Target, ribonucleoside-diphosphate reductase from Rhodospirillales: MERQRLPNRRLCLTETLEWCEHTWLMNVGFDVDGRVREVFIDGNKVGSLFEGLLDDACVLVSHLLQIGRTPADLVRRLGGSEAEPASPIGLVARQLARLEADAGVIVREVYALAGQRGAAE

Starting antibody Fv (heavy chain HC, light chain LC, each numbered sequentially): VH: EVQLVESGGGVVQPGRSLRLSCAASGFTISGYFMHWVRQAPGKGPEWVAVIFGDGGNKHSADSVKGRFTISRDNSFNTLYLQMNSLGPEDTAVYYCARLVLGGLRFEGEPQEDFWGQGTLVTVSS VL: QSVLTQPPSVSGAPGQRVTISCTGSSSNIGYYGLVHWYQQLPGRAPKLLIFDNNNRPSGVPDRFSGSKSGTSASLAITGLQTEDEAYYYCQSSENLFRGYVFGGGTKVTVL

Computed backbone of the complex, before any changes:
């Protein structure tokens, strides 16, 4: 299985992630085909074990996405249900699936436009 | 330097049509999401329409859908707004703008907006 | 009626802190979670002041800051200066990149 590499100039989408009383900025990286390949969380506190585990989990999720897993695959494997995730990383996986469905076509268009901007200028 | 210059505003009677133009310089409009935003006197801005891609991706606010059409001519680097069936509620200053994409961005790109000076459209009998 | 609700005015003396609220709904601020703020000086077009809740474009002083909680957002201006007297608008989305919504604006008056 060949790793799906992100392009050199990565297109990212930022969305707020809320779990219980925590609020984070979730940053999602897309490949040129509009598929989600990377996620990281902004706003974790230094020294927080809970938020440190979430950061590490996002690293692992990103690796899985880059080797060919989909957000839907992750939603099915993680605890809880699609309607009610059992953990913050379950919520992340569900939001990634929604973002891929919502933004994939537009992401492909934005990548295409960026290539044209360089050539026209 | 990036510049956007609107034209085509004026006083028109209700039910009539008007076409606004926006001349762009300092960048190529085909590479960006381009918007029209209007602002009625004493009110906040109201987003009107967006165009991107090869011009096949157009979206407009419900308040103008079916009446207003955004378009562009890449050869002249010019954005247009065709406004049909105008009513008094369409009275506003119309801006063309290059806005940030709201969370969607290339890594490392500066986030900058650019607006024209606006063109006034007055619909009155 | 603006989709996002802002107070019509706030005021403060030079050097004070003022805040501007922006109230939306689950279909805009609560859905995408990102709010932008614009400053509009008299006779001028709006200009981006804060993007993605709390990021400042180049050239915007650090006395401007933003925050978001649930379906609401807030802009704070610390060390208020006379040149800050302007209208301020919040903006969010209802359809990703295809449906922007604005607040009705807040006039900031420097006493």
């Amino acid at each position: 299985m060949e790793r799906q590499r992100l392009p050199n100039r990565r297109l990212c989408l930022t969305e707020t992630l809320e779990w219980c009383e925590h609020t984070w900025l979730m940053n999602v990286g897309f490949d040129v085909d509009g598929r989600v390949r990377e996620v990281f969380i902004d706003g974790n506190k230094v020294g927080s074990l809970f938020e440190g585990l979430l950061d590490d989990a996002c690293v692992l999720v990103s690796h899985l996405l880059q080797i060919g897993r989909t957000p839907a695959d992750l939603v099915r494997r993680l605890g809880g249900s699609e309607a009610e995730p059992a953990s913050p990383i379950g919520l992340v996986a569900r939001q990634l699936a929604r973002l891929e469905a919502d933004a994939g076509v537009i992401v492909r268009e934005v990548y295409a436009l960026a290539g044209q901007r360089g050539a026209a200028e | 330097e990036v510049q956007l210059v609107e034209s085509g505003g004026g006083v028109v009677q209700p039910g009539r049509s008007l076409r606004l133009s926006c001349a762009a310089s300092g960048f190529t409009i085909s590479g960006y999401f381009m918007h029209w935003v209007r602002q009625a006197p004493g009110k906040g801005p109201e987003w009107v329409a967006v165009i991107f891609g090869d011009g096949g991706n157009k979206h407009s606010a419900d308040s103008v859908k079916g009446r207003f059409t955004i378009s562009r001519d890449n050869s002249f680097n010019t954005l247009y707004l065709q406004m049909n069936s105008l009513g008094p509620e369409d009275t506003a200053v119309y801006y063309c703008a290059r806005l940030v994409l709201g969370g969607l961005r290339f890594e490392g790109e500066p986030q900058e907006d650019f607006w024209g000076q606006g063109t006034l459209v007055t619909v009155s009998s | 009626q603006s989709v996002l609700t802002q107070p019509p005015s706030v005021s403060g003396a030079p050097g004070q802190r003022v805040t501007i609220s922006c109230t939306g709904s689950s279909s805009n601020i609560g859905y995408y979670g990102l709010v932008h703020w614009y400053q509009q000086l008299p006779g001028r077009a709006p200009k981006l002041l804060i993007f993605d809740n709390n990021n400042r474009p180049s050239g915007v002083p650090d006395r401007f800051s933003g925050s978001k909680s649930g379906t609401s957002a807030s802009l704070a201006i610390t060390g208020l200066q006379t040149e800050d007297e302007a209208y301020y608008y919040c903006q969010s989305s209802e359809n990703l990149f295809r449906g922007y919504v604005f607040g009705g604006g807040t006039k900031v008056t420097v006493l």

All structures and outcomes here were computed by structure prediction, and no binding was measured.

## Round 1

HC Ile29→Leu and HC Gly31→Trp in CDR-H1 were combined with LC Asp52→Trp in CDR-L2. Only the glycine had reached the target, grazing Leu113 and Arg117 (residues without HC or LC are the target's). The design scored above the start, and all three mutations were kept. HC Trp31 packed against Arg117 and Ala120, LC Trp52 brushed Thr14, and HC Leu29 made no steady contact. Large rings probably covered surface that the smaller residues had left open.

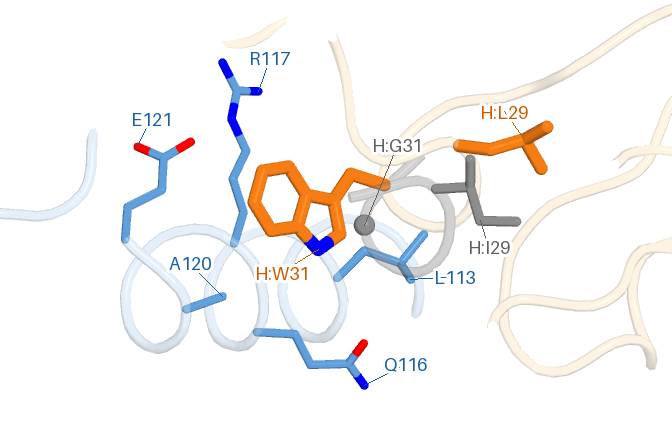
HC Gly31→Trp and HC Ile29→Leu near Leu113, Arg117 and Ala120, with old side chains gray, new ones orange and target residues blue. Dashes in these pictures mark polar contacts in a single prediction; the description keeps to bonds found in a majority of the models.

## Round 2

The mutations were HC Gly103→His, LC Asn55→Val and LC Leu96→Phe. The glycine, in CDR-H3, had a backbone hydrogen bond with strand residue Thr14; the asparagine grazed Leu25; the leucine lay against Leu99, Asp102 and Ala103. The modelled interaction got weaker. The backbone bond survived and LC Phe96 added Leu13, but HC Phe106 lost Tyr111 and HC Glu109 lost its salt bridge to Arg117, perhaps because the added bulk nudged CDR-H3.

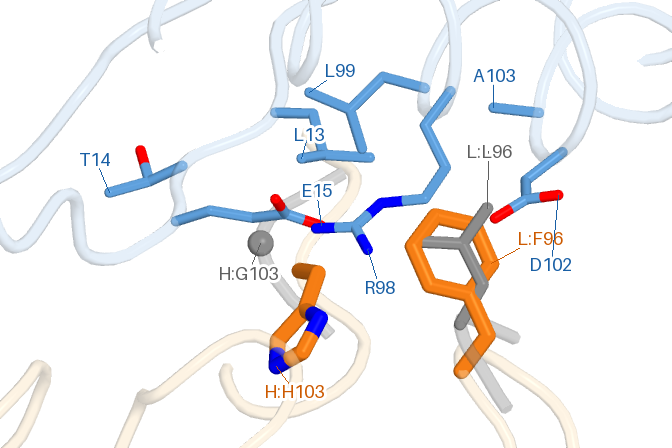
LC Leu96→Phe and HC Gly103→His with Leu13, Thr14, Leu99 and Ala103.

## Round 3

HC Phe33→Tyr, HC Gly103→Asp and HC Leu104→Phe replaced residues touching Ile106, the Thr14 backbone, and Leu11 and Leu13, respectively. This variant scored below the best design so far. HC Phe104 reached further, to Phe30, Ala103, Ile106 and Val107, but HC Tyr33 made only glancing contact and HC Asp103 lost the backbone bond. The extra packing apparently could not offset those losses.

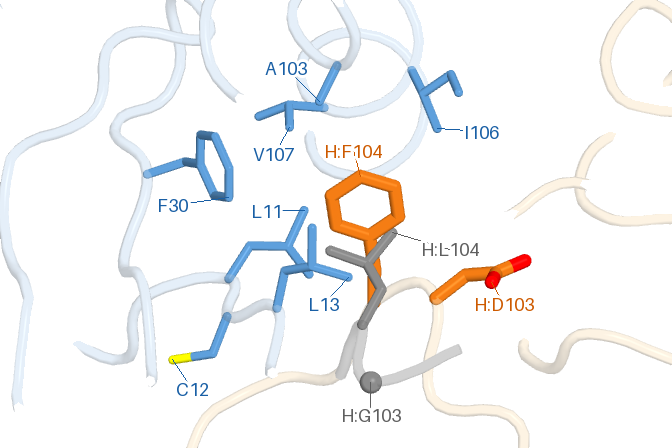
HC Leu104→Phe and HC Gly103→Asp with Leu11, Leu13, Phe30 and Val107.

## Round 4

HC Phe106→Val removed a ring nestled among Arg9, Leu11, Val110, Tyr111 and Ala114. In CDR-L1, LC Tyr32→Ser replaced a residue bonded to Thr16 and Gln95, and LC Leu34→Ala one resting on Thr14 and Glu15. The result was expected to be a much weaker binder. The pose shifted, HC Val106 retained only Arg9, and both new LC residues merely skimmed Thr16. Shrinking all three likely left too little support.

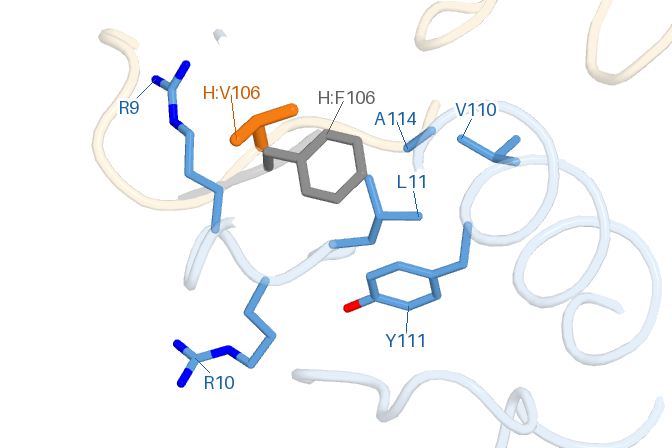
HC Phe106→Val among Arg9, Leu11, Val110, Tyr111 and Ala114.

## Round 5

HC Phe106→Ile and LC Tyr32→His revisited two of those sites, alongside HC Gly53→Arg, where the glycine had grazed Glu109 and Leu113. The combination was predicted to be harmful. LC His32 preserved the tyrosine's contacts and HC Arg53 packed on Leu113, but HC Ile106 held only Arg9. Isoleucine seemed unable to span the gap between strand and helix as phenylalanine had.

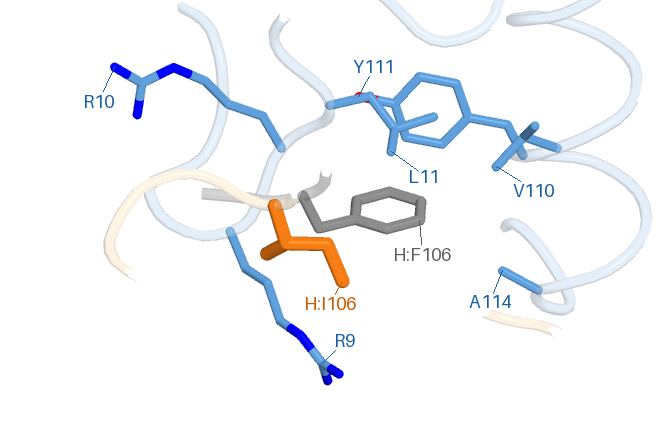
HC Phe106→Ile with Arg9, Leu11, Val110 and Tyr111.

## Round 6

HC Leu104→Val and HC Arg105→Ala shortened neighbours in CDR-H3. The leucine had covered Leu11 and Leu13, while the arginine paired with the Cys12 backbone and hydrogen-bonded to Thr14. The design was far inferior by the score. The model could not place it reliably, so there were no contacts to interpret; both residues favor strands less or pack differently, which may have disturbed the pairing.

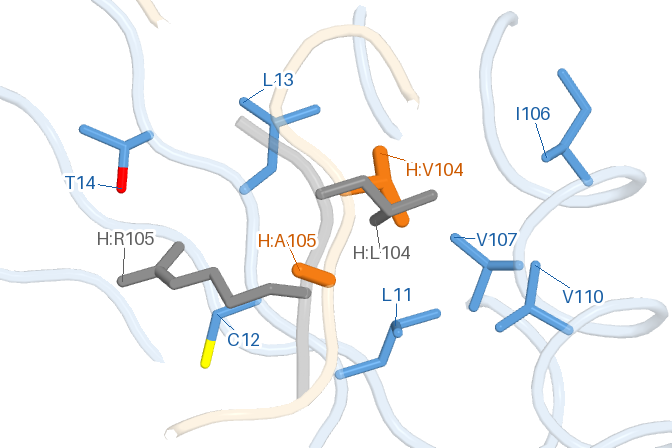
HC Leu104→Val and HC Arg105→Ala with Leu11, Cys12, Leu13 and Thr14.

## Round 7

HC Glu107→Ala, at a residue paired with the Arg10 backbone, came with LC Leu34→Phe over Thr14 and Glu15. The modelled interaction became much weaker. HC Ala107 kept its backbone bond, but LC Phe34 found no steady contact, the pose moved, and HC Gly103 parted from Thr14. The ring may have fitted poorly against the strand.

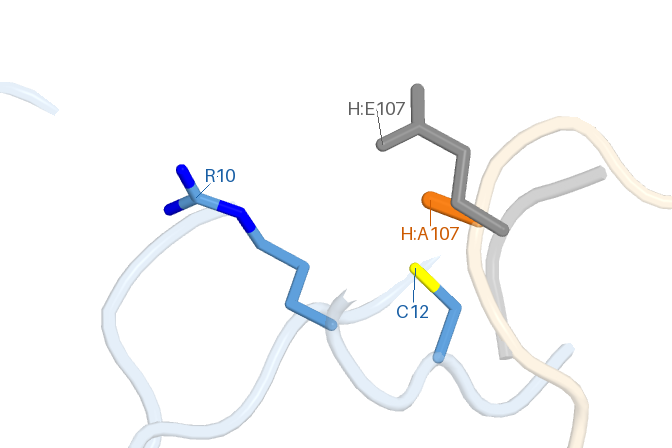
HC Glu107→Ala beside Arg10 and Cys12.

## Round 8

LC Tyr32→Ile and LC Leu34→Tyr changed the CDR-L1 residues lying along Thr14 to Thr16, the first also bonded to Gln95. The pair scored far below the best design so far. LC Ile32 met Leu13, Glu15 and Leu99 but gave up Thr16 and Gln95. LC Tyr34 bonded to the Thr14 backbone while HC Gly103 lost its own bond there, suggesting that new contacts displaced better ones.

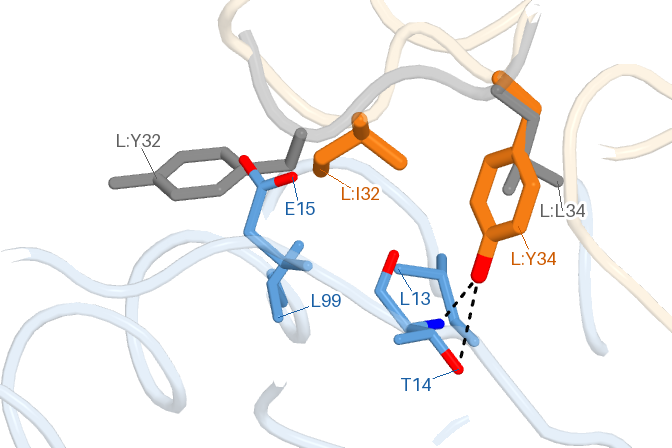
LC Tyr32→Ile and LC Leu34→Tyr with Leu13, Thr14, Glu15 and Leu99, the old binder laid onto the new pose.

## Round 9

HC Tyr32→Glu, at a light contact with Arg117, joined HC Arg105→Leu at Cys12 and Thr14, and LC Tyr32→Glu at Glu15, Thr16 and Gln95. Together they were predicted to be very harmful. HC Glu32 made no steady contact, HC Leu105 kept only its backbone bond, and LC Glu32 lost Gln95. Placing a carboxylate against Glu15 probably added repulsion.

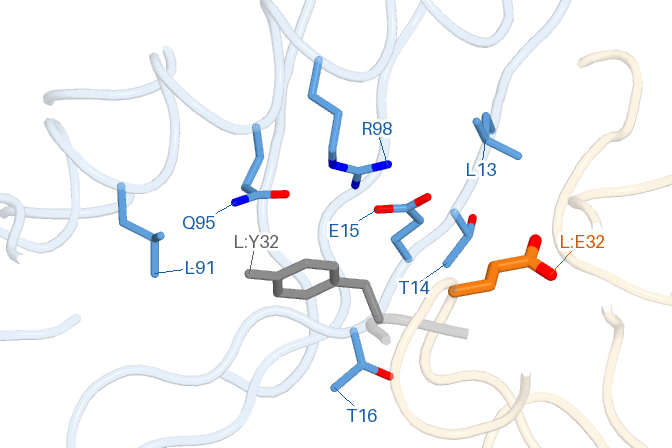
LC Tyr32→Glu with Glu15, Thr16, Gln95 and Arg98.

## Round 10

HC Gly103→Phe, at the Thr14 backbone bond, was paired with LC Tyr31→Ser, whose ring had brushed Arg98. A weaker binder was expected. HC Phe103 kept the bond and added Leu13, while LC Ser31 lost touch. HC Phe33 left Ile106 and the HC Glu109 salt bridge to Arg117 disappeared, so the new ring possibly strained its surroundings.

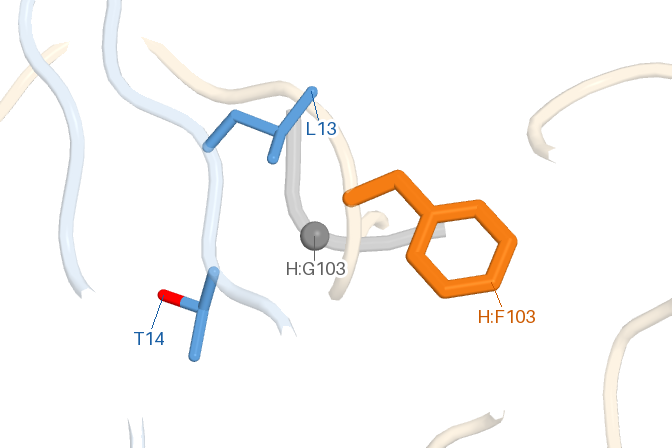
HC Gly103→Phe beside Leu13 and Thr14.

## Round 11

The mutations were HC Gly108→Pro near Arg9, LC Leu34→Lys over Thr14 and Glu15, and LC Phe97→Tyr against Leu13 and Ile106. The design scored far below the best so far. No dependable pose emerged to explain why. A stiffened loop, a new charge or a hydroxyl on hydrophobic surface could each have contributed.

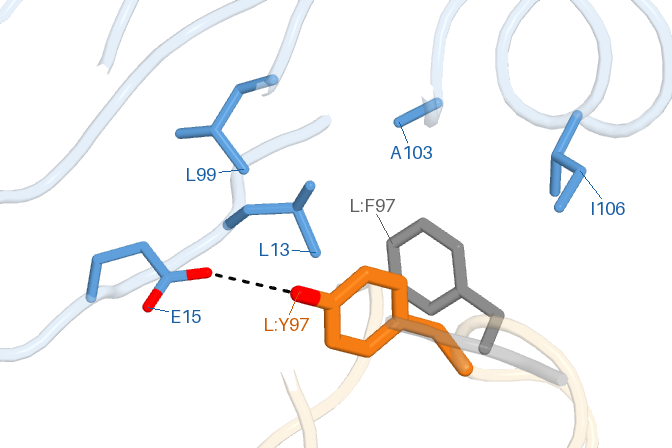
LC Phe97→Tyr with Leu13, Leu99, Ala103 and Ile106.

## Round 12

LC Asn54→Trp changed a CDR-L2 residue with no steady target contact. It was predicted to be helpful and was carried forward. The indole packed on strand residues Thr23, Trp24 and Leu25 and loop residues Gly43 and Asn44, and LC Trp52 also settled on Leu25. This lone mutation earned the credit, most likely by covering a patch beyond asparagine's reach.

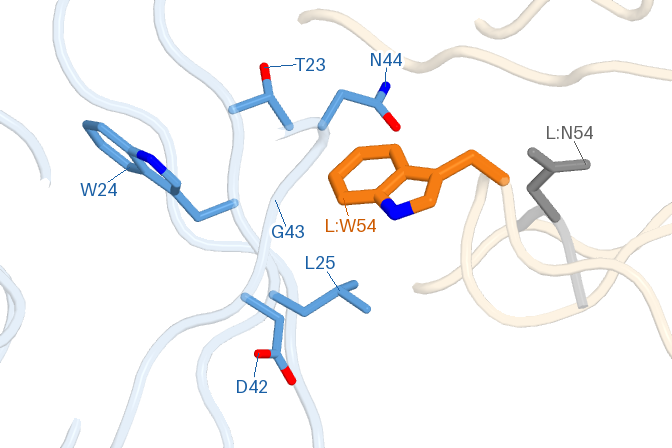
LC Asn54→Trp with Thr23, Trp24, Leu25, Gly43 and Asn44.

## Round 13

HC Asn57→Ile removed a CDR-H2 hydrogen bond to Glu109, and HC Arg105→Glu reversed the charge beside Cys12 and Thr14. The pair was predicted to be harmless, scoring about the same, and was not kept. HC Ile57 packed on Glu109, Val110 and Leu113, and HC Glu105 retained just the Cys12 backbone bond. Either the arginine side chain mattered little or the new packing compensated.

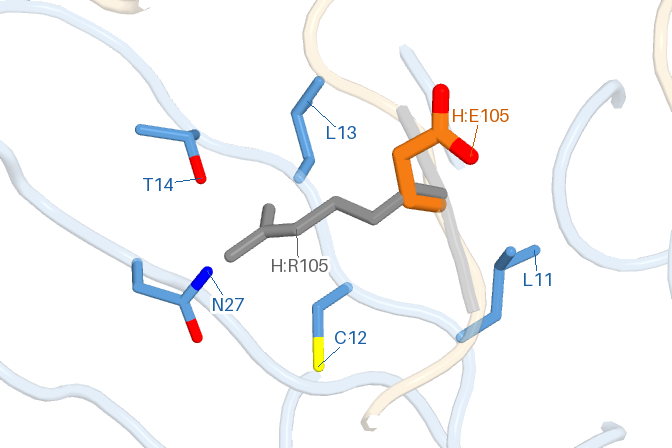
HC Arg105→Glu with Cys12, Thr14 and Asn27.

## Round 14

HC Gly103→His returned at the Thr14 bond, now with LC Asn53→Tyr, replacing a hydrogen bond to Thr16. The variant was inferior by the score. HC His103 kept its bond and LC Tyr53 packed on Thr16, but LC Tyr32 and LC Gly33 both lost their bonds to that threonine. The new tyrosine may have crowded CDR-L1 away.

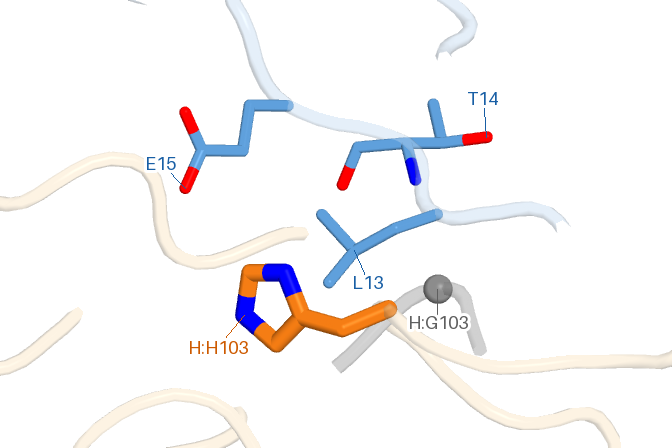
HC Gly103→His with Leu13, Thr14 and Glu15.

## Round 15

HC Gly102→Ser altered a residue skimming Leu13 and Thr14, and LC Gly33→Asn one whose backbone bonded to Thr16. The modelled interaction got stronger, and both were adopted. LC Asn33 kept the bond, HC Ser102 made no steady contact, and LC Leu96 lost Asp102 and Ala103. The contacts did not explain the gain, though replacing glycines may have steadied the loops.

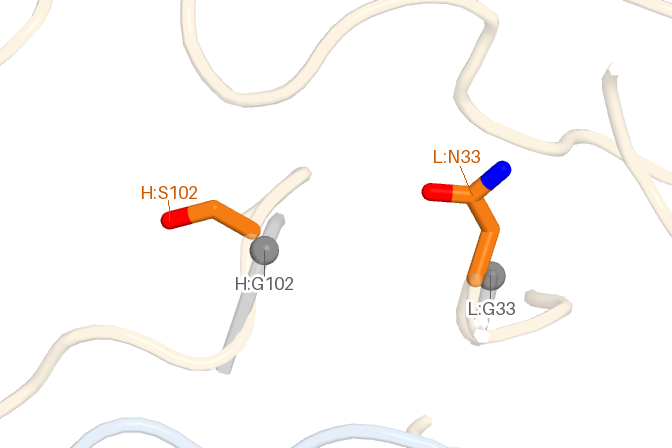
LC Gly33→Asn and HC Gly102→Ser, with no target residue close enough to be drawn.

## Round 16

HC Phe52→Val shrank a residue lying on Glu109, Val110 and Leu113. It came with HC Phe106→Tyr between strand and helix, and LC Tyr32→Arg at Glu15, Thr16 and Gln95. The design scored below the best so far. HC Val52 kept only Val110, and HC Tyr106 lost Val110, Tyr111 and Ala114, perhaps because its hydroxyl did not fit. LC Arg32 preserved its contacts but brought positive charge near Arg98.

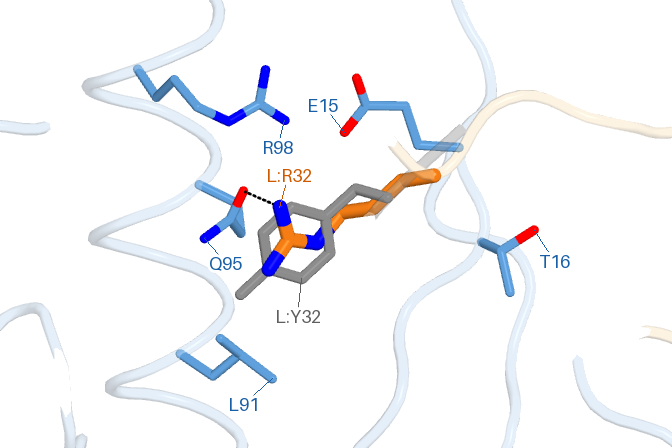
LC Tyr32→Arg with Glu15, Thr16, Gln95 and Arg98.

## Round 17

LC Leu34→Trp alone replaced the leucine on Thr14 and Glu15. It was predicted to be very harmful. The tryptophan made no steady contact, and LC Tyr32 lost Glu15 and its Thr16 backbone bond. Since alanine, phenylalanine, tyrosine and lysine had also appeared only in much poorer designs, this site probably needed leucine's particular size and shape.

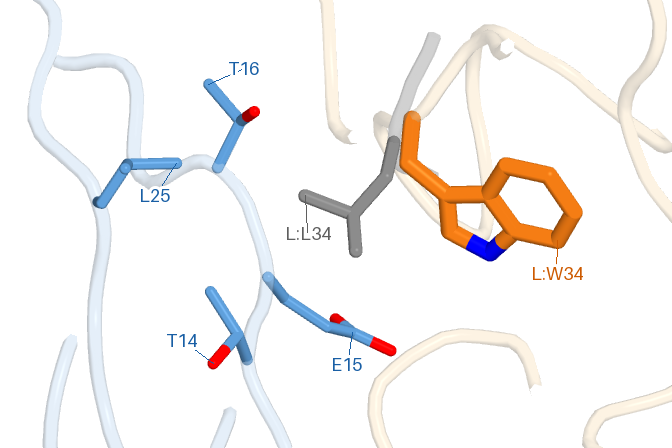
LC Leu34→Trp with Thr14, Glu15, Thr16 and Leu25.

## Final design and target preferences

The overall best came from round 15, scored far above the start and had a confidently predicted interface. It carried HC Ile29→Leu, HC Gly31→Trp, HC Gly102→Ser, LC Gly33→Asn, LC Asp52→Trp and LC Asn54→Trp.

Final sequence: VH: EVQLVESGGGVVQPGRSLRLSCAASGFTLSWYFMHWVRQAPGKGPEWVAVIFGDGGNKHSADSVKGRFTISRDNSFNTLYLQMNSLGPEDTAVYYCARLVLSGLRFEGEPQEDFWGQGTLVTVSS VL: QSVLTQPPSVSGAPGQRVTISCTGSSSNIGYYNLVHWYQQLPGRAPKLLIFWNWNRPSGVPDRFSGSKSGTSASLAITGLQTEDEAYYYCQSSENLFRGYVFGGGTKVTVL

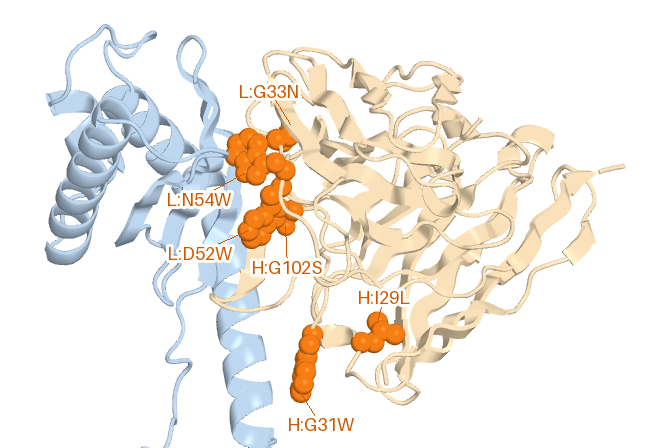
The whole final complex, with the target pale blue, the binder pale orange and side chains that differ from the start as orange spheres.

The predictions favored backbone pairing along the target's Arg10 to Thr16 stretch, through HC Glu107, HC Arg105, HC Gly103 and CDR-L1. They favored hydrophobic residues fitted closely around it: HC Leu104 on Leu11 and Leu13, HC Phe106 between strand and helix, and above all LC Leu34 on Thr14 and Glu15. LC Tyr32 supplied packing and a hydrogen bond to Gln95, while HC Phe52 and LC Phe97 covered the helix from Ala103 to Leu113. At the edges, tryptophan suited LC 54 and, less certainly, HC 31 and LC 52.

The predictions argued against replacing LC Leu34. With less certainty, because those mutations came in groups, they also argued against a side chain at HC 103, a smaller or more polar residue at HC 106, charge at LC 32, and extra packing gained at the expense of backbone hydrogen bonds.